The target is a RidA family protein from Chloroflexota.

Target sequence: MDKLRKEYPDIAPTGPTHVRAVRYGDLMFMSGVTALGTSAYGKSIVEQAGAALSKIKNILGKENASMDDIVKLTTYVTNVEDYREFEEQINNVWAEAFNGEYPANSLIGVAALAHEGLSIEIEAIVGF

Starting nanobody, numbered sequentially along the chain: EVQLVESGGGLVQAGGSLRLSCVASGITSGLITMAWYRQPPGNERDWVATIKGDKIYYADSVKGRFTVSRDNAKNTLYLQMNSLEPEDTATYYCWDYFRNIWGQGTLVTVSS

The two are predicted to dock like this:
Amino acid sequence: MDKLRKEYPDIAPTGPTHVRAVRYGDLMFMSGVTALGTSAYGKSIVEQAGAALSKIKNILGKENASMDDIVKLTTYVTNVEDYREFEEQINNVWAEAFNGEYPANSLIGVAALAHEGLSIEIEAIVGF
Amino acid sequence: EVQLVESGGGLVQAGGSLRLSCVASGITSGLITMAWYRQPPGNERDWVATIKGDKIYYADSVKGRFTVSRDNAKNTLYLQMNSLEPEDTATYYCWDYFRNIWGQGTLVTVSS
């Protein structure tokens, strides 16, 4: 089985030592996606979640797939209390993105993300 | 503090050429992953090209007409634009991925 390395430089460019996604057989493993390079950067966790999920949706569209093909998300936040405070709005962002059929998800608090203005990073495993 | 400054924009007739520069100040480690974007009047910002290490990616609409190059000794990213069309009219921005900074933009107007 070959590893297919994928870039989507119009949607979410990457640094020099990783790629946006690797497809291996029926699974695709996406690098964590953030609001970097969007108007949501430095704004609320709700806006950043929307931007990250929108990028993931657009990437899946290039693969002739949809958000329904996501099997697992891992969601990293810099402040779990902010997540809980805005949980209703974040749930609405998820509901819009997934239309009632949700992937597995882990929510994890971290000390920081790679860029100071980031509040949330979402990585996805996609099944074809 | 790192800043990006674009230059080289102006008014040009269709079929003409322009070379844009993006000079980075306050950088000691070079330009690693950089991109050009453009914003046509009244429209959203569109991706033009990305340089990542030795690889360069272009939007389909500019492929074969635009060329990106980088001079790390001068901390400068270039966009050579040939065979310009009226649809290329936009404000052009450079973006530094690693530092998440945008330049102020330089206006390119292509008249028919």

All structures and effects on binding are computed estimates that have not been tested by experiment.

In round 1, the complex of the target with the binder bearing G53Y is predicted to be about as tight as with the starting design. Gly53, in the binder's CDR2, has no stable contact, whereas Tyr53 reaches target Pro16, as binder Phe98 now does too. Aromatic rings often sit well against proline, but these additions bring no evident benefit, and the starting design remains the incumbent.

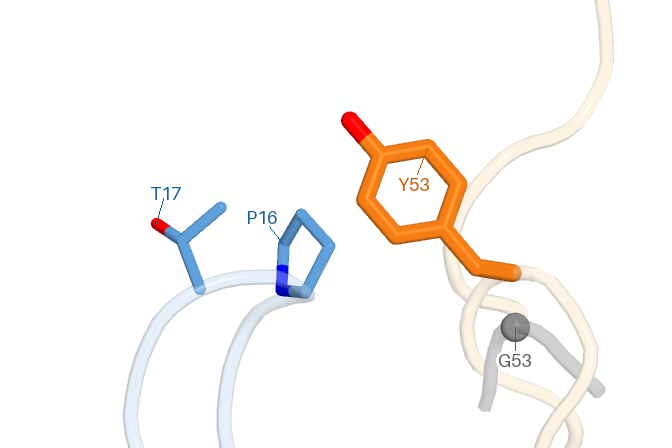
G53Y is shown near target Pro16 and Thr17, with the old side chain in gray, the new one in orange and target residues in blue. Throughout, dashed lines are the polar contacts of just the one model drawn; the text goes by what most predictions agree on, which may be fewer bonds.

In round 2, the predicted change in binding for N100F is a decrease. Asn100, in the binder's CDR3, rests against target Leu36 and Tyr41 and forms a hydrogen bond to the backbone of target Gly37. Phenylalanine is bulkier and its side chain cannot make that bond, either of which may explain the loss. The mutant cannot be placed reliably on the target and is discarded.

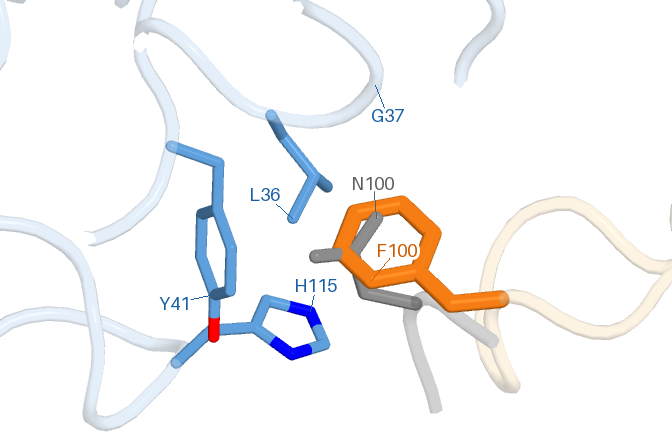
N100F is shown with target Leu36, Gly37, Tyr41 and His115.

Round 3 models S29G, I32L and I56L, which together appear to leave binding about unchanged. Binder positions 29 (CDR1) and 56 (CDR2) have no lasting contact before or after mutation. In CDR1, Leu32 gives up the contact that Ile32 makes with target Pro16, and binder Asn100 loses touch with target Tyr41. Neither contact seems essential, and the incumbent stays.

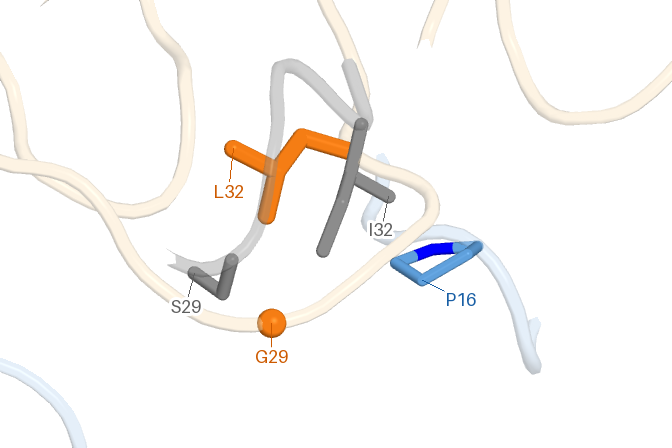
I32L and S29G are shown with target Pro16.

In round 4, the complex with the binder bearing I32M, T50I and N100L is predicted to be looser than with the incumbent. In the incumbent, Ile32 meets target Pro16, Thr50 in CDR2 meets target Pro9, and Asn100 bonds to the target backbone at Gly37. The mutations remove the polar groups from the latter two side chains. The resulting model is too uncertain to apportion the loss, and the set is dropped.

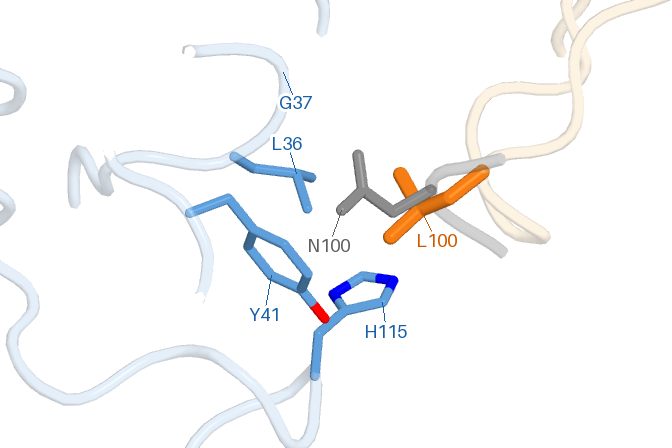
N100L is shown with target Leu36, Gly37, Tyr41 and His115.

In round 5, T33Y with K52Y gives a predicted decrease in binding. Binder Thr33, in CDR1, only grazes target Thr14, Gly15 and Pro16. Binder Lys52, in CDR2, forms a salt bridge with target Glu7, hydrogen-bonds to target Thr14 and the backbone of Gly15 and His18, and lies along Gly15 and Pro16. A neutral tyrosine is unlikely to reproduce that network, although Tyr33 may also contribute to the loss. No dependable placement emerges, and the incumbent stays.

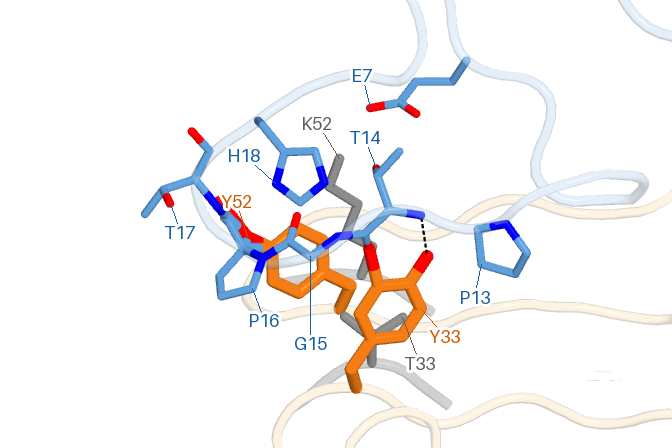
K52Y and T33Y are shown with target Glu7 and the stretch from Pro13 to His18.

Round 6 models N100L alone, and it appears to impair binding. Leucine is close to asparagine in size and might suit target Leu36 and Tyr41, but its side chain offers no hydrogen bond to target Gly37. The mutant's position on the target is uncertain, and it is rejected. This suggests that polarity matters at binder position 100 and that N100L could account for the loss in round 4.

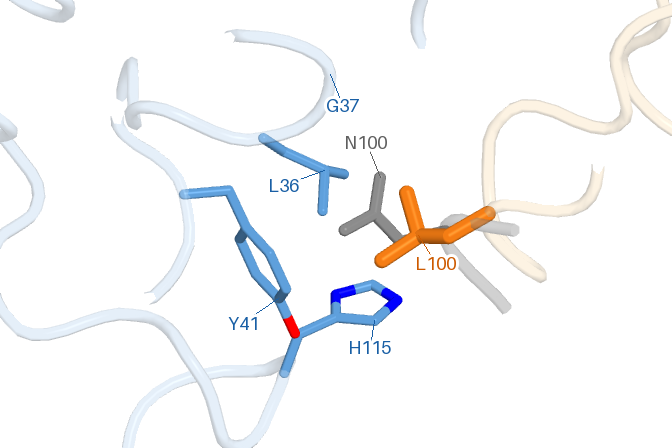
The single mutation N100L is shown with target Leu36, Gly37, Tyr41 and His115.

In round 7, the complex with the binder bearing N100Q is expected to be looser than with the incumbent. Glutamine retains the amide of Asn100 but carries it one methylene farther out, and again no binding arrangement can be assigned with confidence. Polarity alone is therefore insufficient, perhaps because the bond to the target's Gly37 backbone requires asparagine's shorter reach. Asn100 is kept.

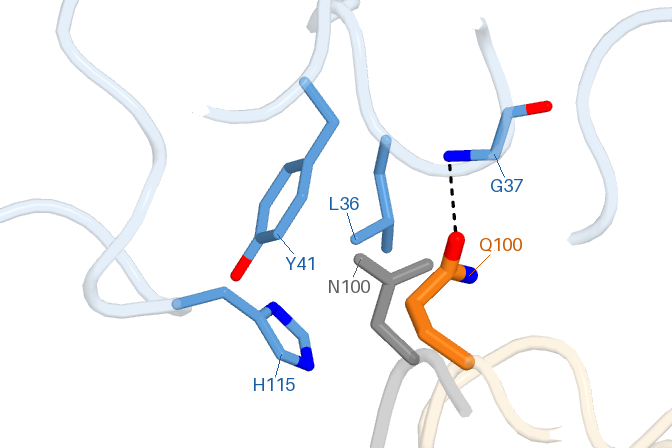
N100Q is shown with target Leu36, Gly37, Tyr41 and His115.

In round 8, the computed effect of Y57K is a decrease in binding. Tyr57, in the binder's CDR2, leans on target Pro9, and a flexible, charged lysine is probably a poor substitute for its flat ring. The acidic target residue Glu7 nearby evidently does not compensate, though the mutant model is too unreliable to show new contacts. Tyr57 is kept.

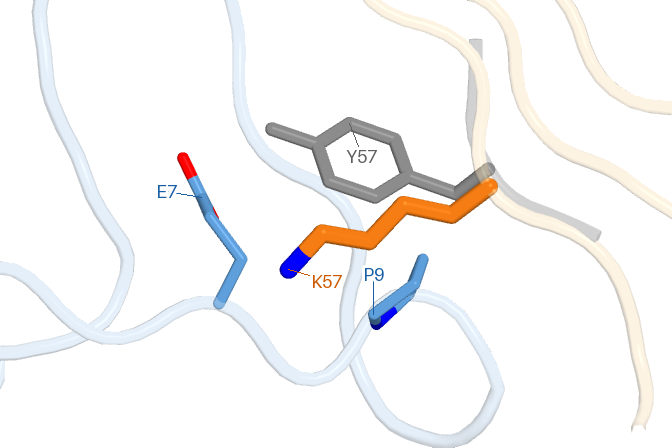
Y57K is shown with target Glu7 and Pro9.

Round 9 models T33R, which appears to leave binding essentially unaffected. Where binder Thr33 only brushes the target loop from Thr14 to Pro16, Arg33 hydrogen-bonds to the backbone of Thr14. Binder Tyr97 also gains contact with target His115, and binder Phe98 with target Pro16. The cost of ordering a long, charged side chain may offset these gains, and the incumbent stays.

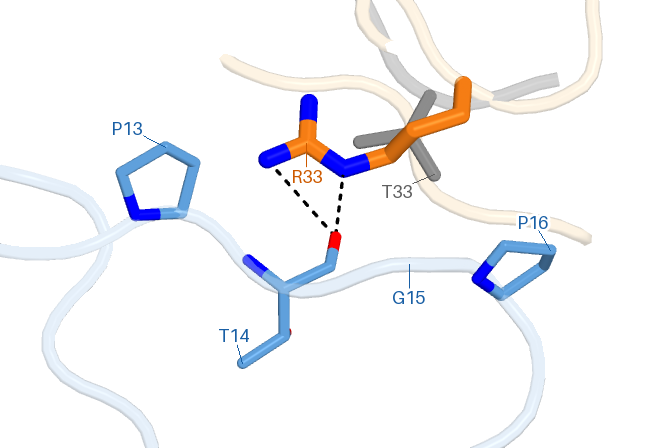
T33R is shown with target Pro13, Thr14, Gly15 and Pro16.

In round 10, the complex with the binder bearing W95L is predicted to be much like that with the incumbent. Trp95, at the base of the binder's CDR3, covers target Pro13, Leu36 and Gly37, and the smaller Leu95 holds none of them steadily. Binder Tyr97 gains target Gly37 while ceding target Thr14 and Gly15 to binder Phe98. This redistribution may compensate for the missing ring. The mutation is not adopted.

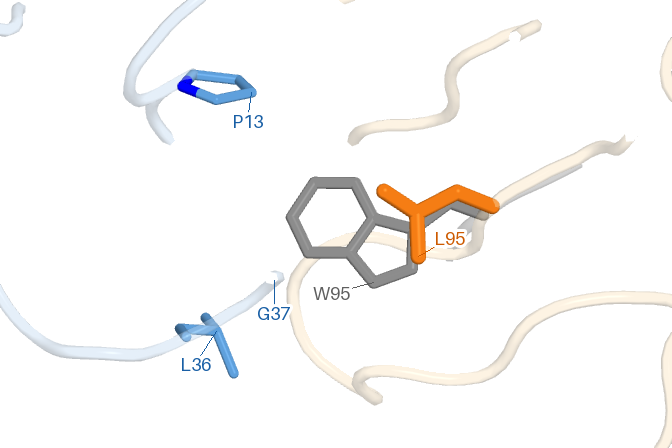
W95L is shown with target Pro13, Leu36 and Gly37.

In round 11, the predicted change in binding for T33I is negligible. Binder Ile33 turns threonine's marginal contact into nonpolar contact with target Gly15 and Pro16. Binder Phe98 also reaches Pro16, but binder Ile32 loses it, so contacts seem largely to be traded between neighbors. Position 33 thus tolerates both a charged and an aliphatic replacement, and the incumbent stays.

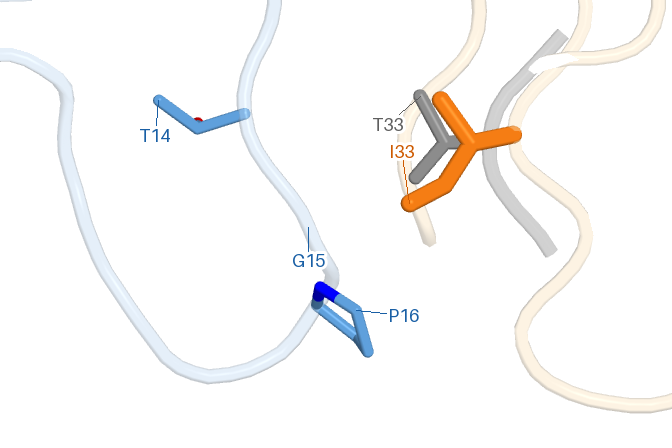
T33I is shown with target Thr14, Gly15 and Pro16.

Round 12 models T50P, K52R and W95G, which together appear to impair binding. Proline could distort the binder strand facing target Pro9, and glycine removes the ring that covers target Pro13, Leu36 and Gly37. Arginine preserves the charge that Lys52 presents to target Glu7 but has a larger head group with different hydrogen-bond geometry. With no trustworthy model of the complex, these possibilities cannot be separated, and the set is dropped.

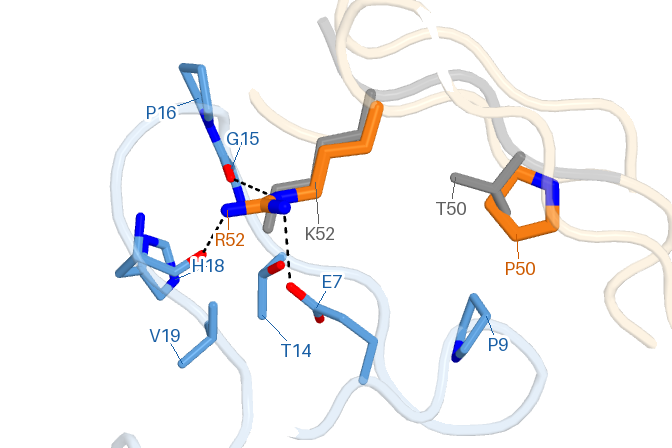
K52R and T50P are shown with target residues including Glu7, Pro9, Thr14 and His18.

In round 13, the complex with the binder bearing K52H and N100F is predicted to be looser than with the incumbent. Histidine is shorter than lysine and mostly neutral, so it is unlikely to sustain the salt bridge to target Glu7, while Phe100 forfeits the side-chain bond to target Gly37. The binder's placement is unresolved. Because N100F is unfavorable alone, the result says little about His52, and neither is kept.

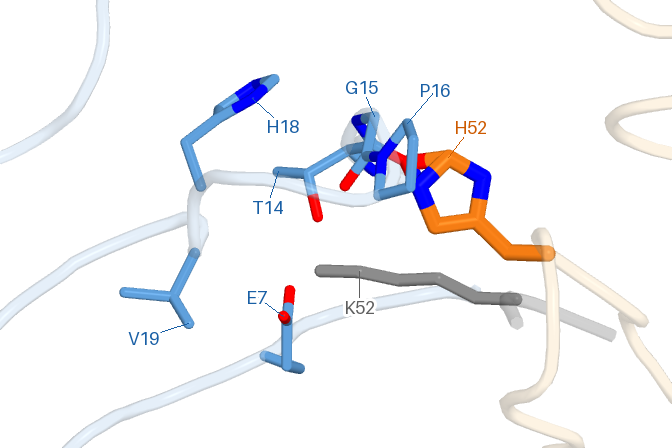
K52H is shown with target Glu7, Thr14, Gly15, Pro16, His18 and Val19.

In round 14, F98G with R99A gives a predicted increase in binding. Position 98, in the binder's CDR3, hydrogen-bonds to target His115 through its own backbone, so glycine preserves the bond. Neither Arg99 nor Ala99 engages the target consistently. The contacts do not explain the gain, although removing two large side chains may let the loop settle more easily. The double mutant becomes the incumbent.

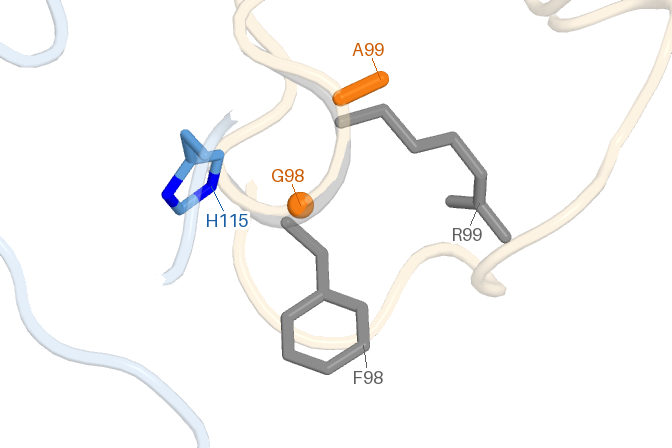
F98G and R99A are shown with target His115.

Round 15 models T50W, and it appears to enhance binding. Thr50 is only in glancing contact with target Pro9 in the incumbent, whereas Trp50 spreads across target Glu7, Pro9, Pro13 and Thr14. The broad indole ring plausibly fills spare room beside the prolines. This seems to outweigh losing the hydrogen bond from binder Thr33 to the target's Thr14 backbone and the contact of binder Trp102 with target Gly37. T50W is carried forward.

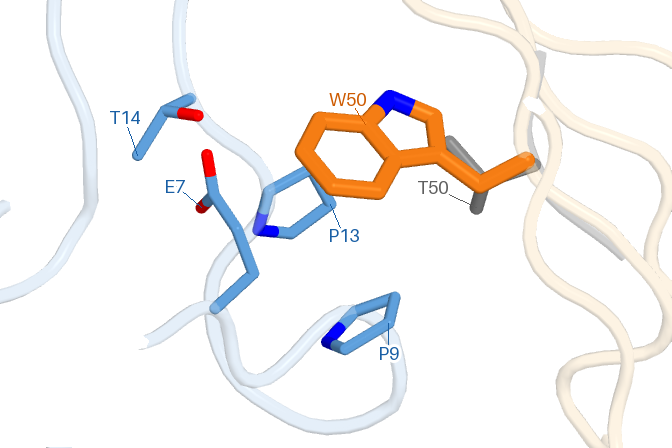
T50W is shown with target Glu7, Pro9, Pro13 and Thr14.

In round 16, the complex with the binder bearing I32Y, W50T and Y57W is predicted to be tighter than with the incumbent. Binder Tyr32 extends isoleucine's contact with target Pro16 to include Gly15, and Trp57 presents a larger ring to target Glu7 and Pro9, which Tyr57 also touches. The restored Thr50 gives up tryptophan's broad coverage but hydrogen-bonds to the backbone of target Pro9, and binder Thr33 regains its bond to target Thr14.

Elsewhere, binder Lys52 loses contact with target Pro16, and binder Tyr97 loses a hydrogen bond to the target's Gly15 backbone and its packing against target His115. Larger rings combined with recovered backbone bonds may explain the net gain, but no single mutation can be credited. All three enter the incumbent.

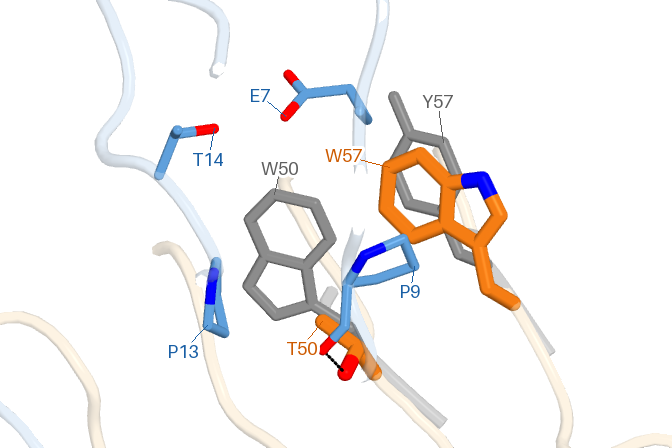
W50T and Y57W are shown with target Glu7, Pro9, Pro13 and Thr14.

In round 17, the predicted change in binding for Y32N, K52Y and Y97K is a large decrease. The mutations remove the binder's Tyr32 ring from target Gly15 and Pro16, its Lys52 charge from target Glu7, and its Tyr97 ring from target Pro13, Thr14, Gly15 and Leu36. Disrupting both polar and nonpolar contacts around one target loop probably explains the size of the loss. The mutant has no well-defined position on the target and is discarded.

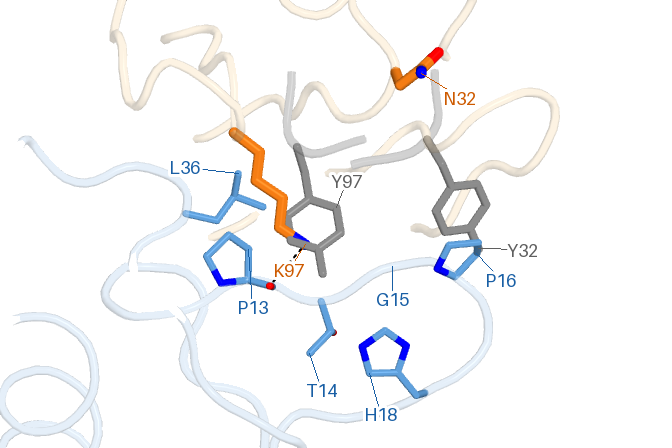
Y97K and Y32N are shown with target Pro13 to Pro16, His18 and Leu36.

Round 18 models Y32I, T33Y and W57F, which together appear to impair binding severely. Binder Ile32 retains target Pro16 but not Gly15, and Phe57 meets target Glu7 and Pro9 with a smaller ring. Binder Tyr33 keeps the bond to the target's Thr14 backbone and adds contact with target Pro13, Thr14 and Gly15.

Binder Lys52 recovers target Pro16, Tyr97 its bond to target Gly15, and Asn100 its contact with target Tyr41. However, binder Thr50 and Asn100 lose their bonds to the target backbone at Pro9 and Gly37, and binder Trp95 leaves Gly37. These losses may reflect a shifted binder, though the contacts only partly explain so large a decline. The incumbent stays.

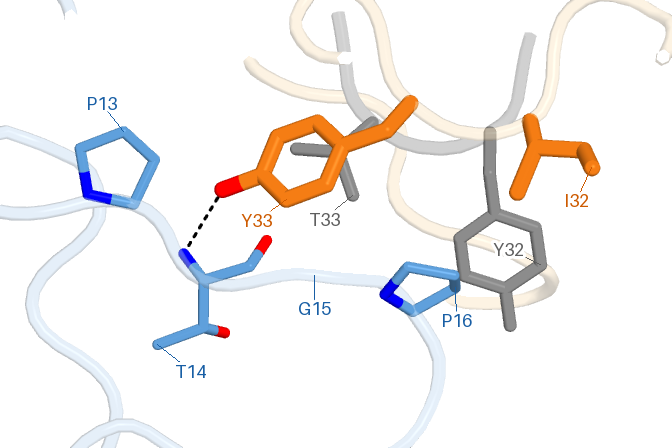
T33Y and Y32I are shown with target Pro13, Thr14, Gly15 and Pro16.

The best design overall comes from round 16 and differs from the start by I32Y, Y57W, F98G and R99A. It is predicted to bind far better than the starting nanobody, and its interface is modeled with confidence.

Final sequence: EVQLVESGGGLVQAGGSLRLSCVASGITSGLYTMAWYRQPPGNERDWVATIKGDKIWYADSVKGRFTVSRDNAKNTLYLQMNSLEPEDTATYYCWDYGANIWGQGTLVTVSS

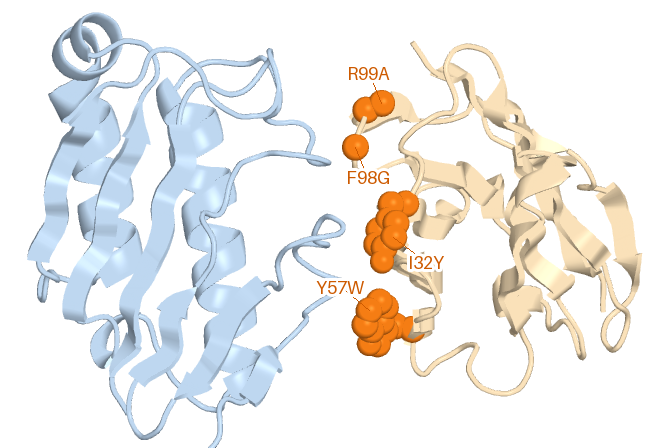
The whole final complex is shown with the target in pale blue, the binder in pale orange and side chains that differ from the start as orange spheres.

The predictions favor a binder that meets this target's proline- and glycine-rich loops with aromatic rings and well-placed hydrogen bonds. The clearest preference is for asparagine at binder position 100, bonded to the target's Gly37 backbone. Lysine at binder position 52 links target Glu7, Thr14, Gly15 and His18, and every variant replacing it is predicted to bind less well, although each carries other mutations.

Among the binder's rings, Trp47 in the framework covers target Pro9 and Asp10, Trp57 covers Glu7 and Pro9, and Tyr32 covers Gly15 and Pro16. Binder Tyr97 spans target Pro13 to Gly15 and Leu36, supported by framework Trp102 at target Gly37 and by Trp95, for which leucine is tolerated. Binder Thr33 and Thr50 supply hydrogen bonds to the target backbone, though tryptophan at 50 is also favorable alongside Ile32 and Tyr57. Small residues at binder positions 98 and 99 are favored as a pair, with the backbone of 98 and of Tyr97 bonding to target His115.

The predictions argue against nonpolar or longer side chains at binder position 100, lysine at 57, and combinations that replace Lys52 or put tyrosine at 33. Extra contact with target Pro16 does not by itself improve predicted binding.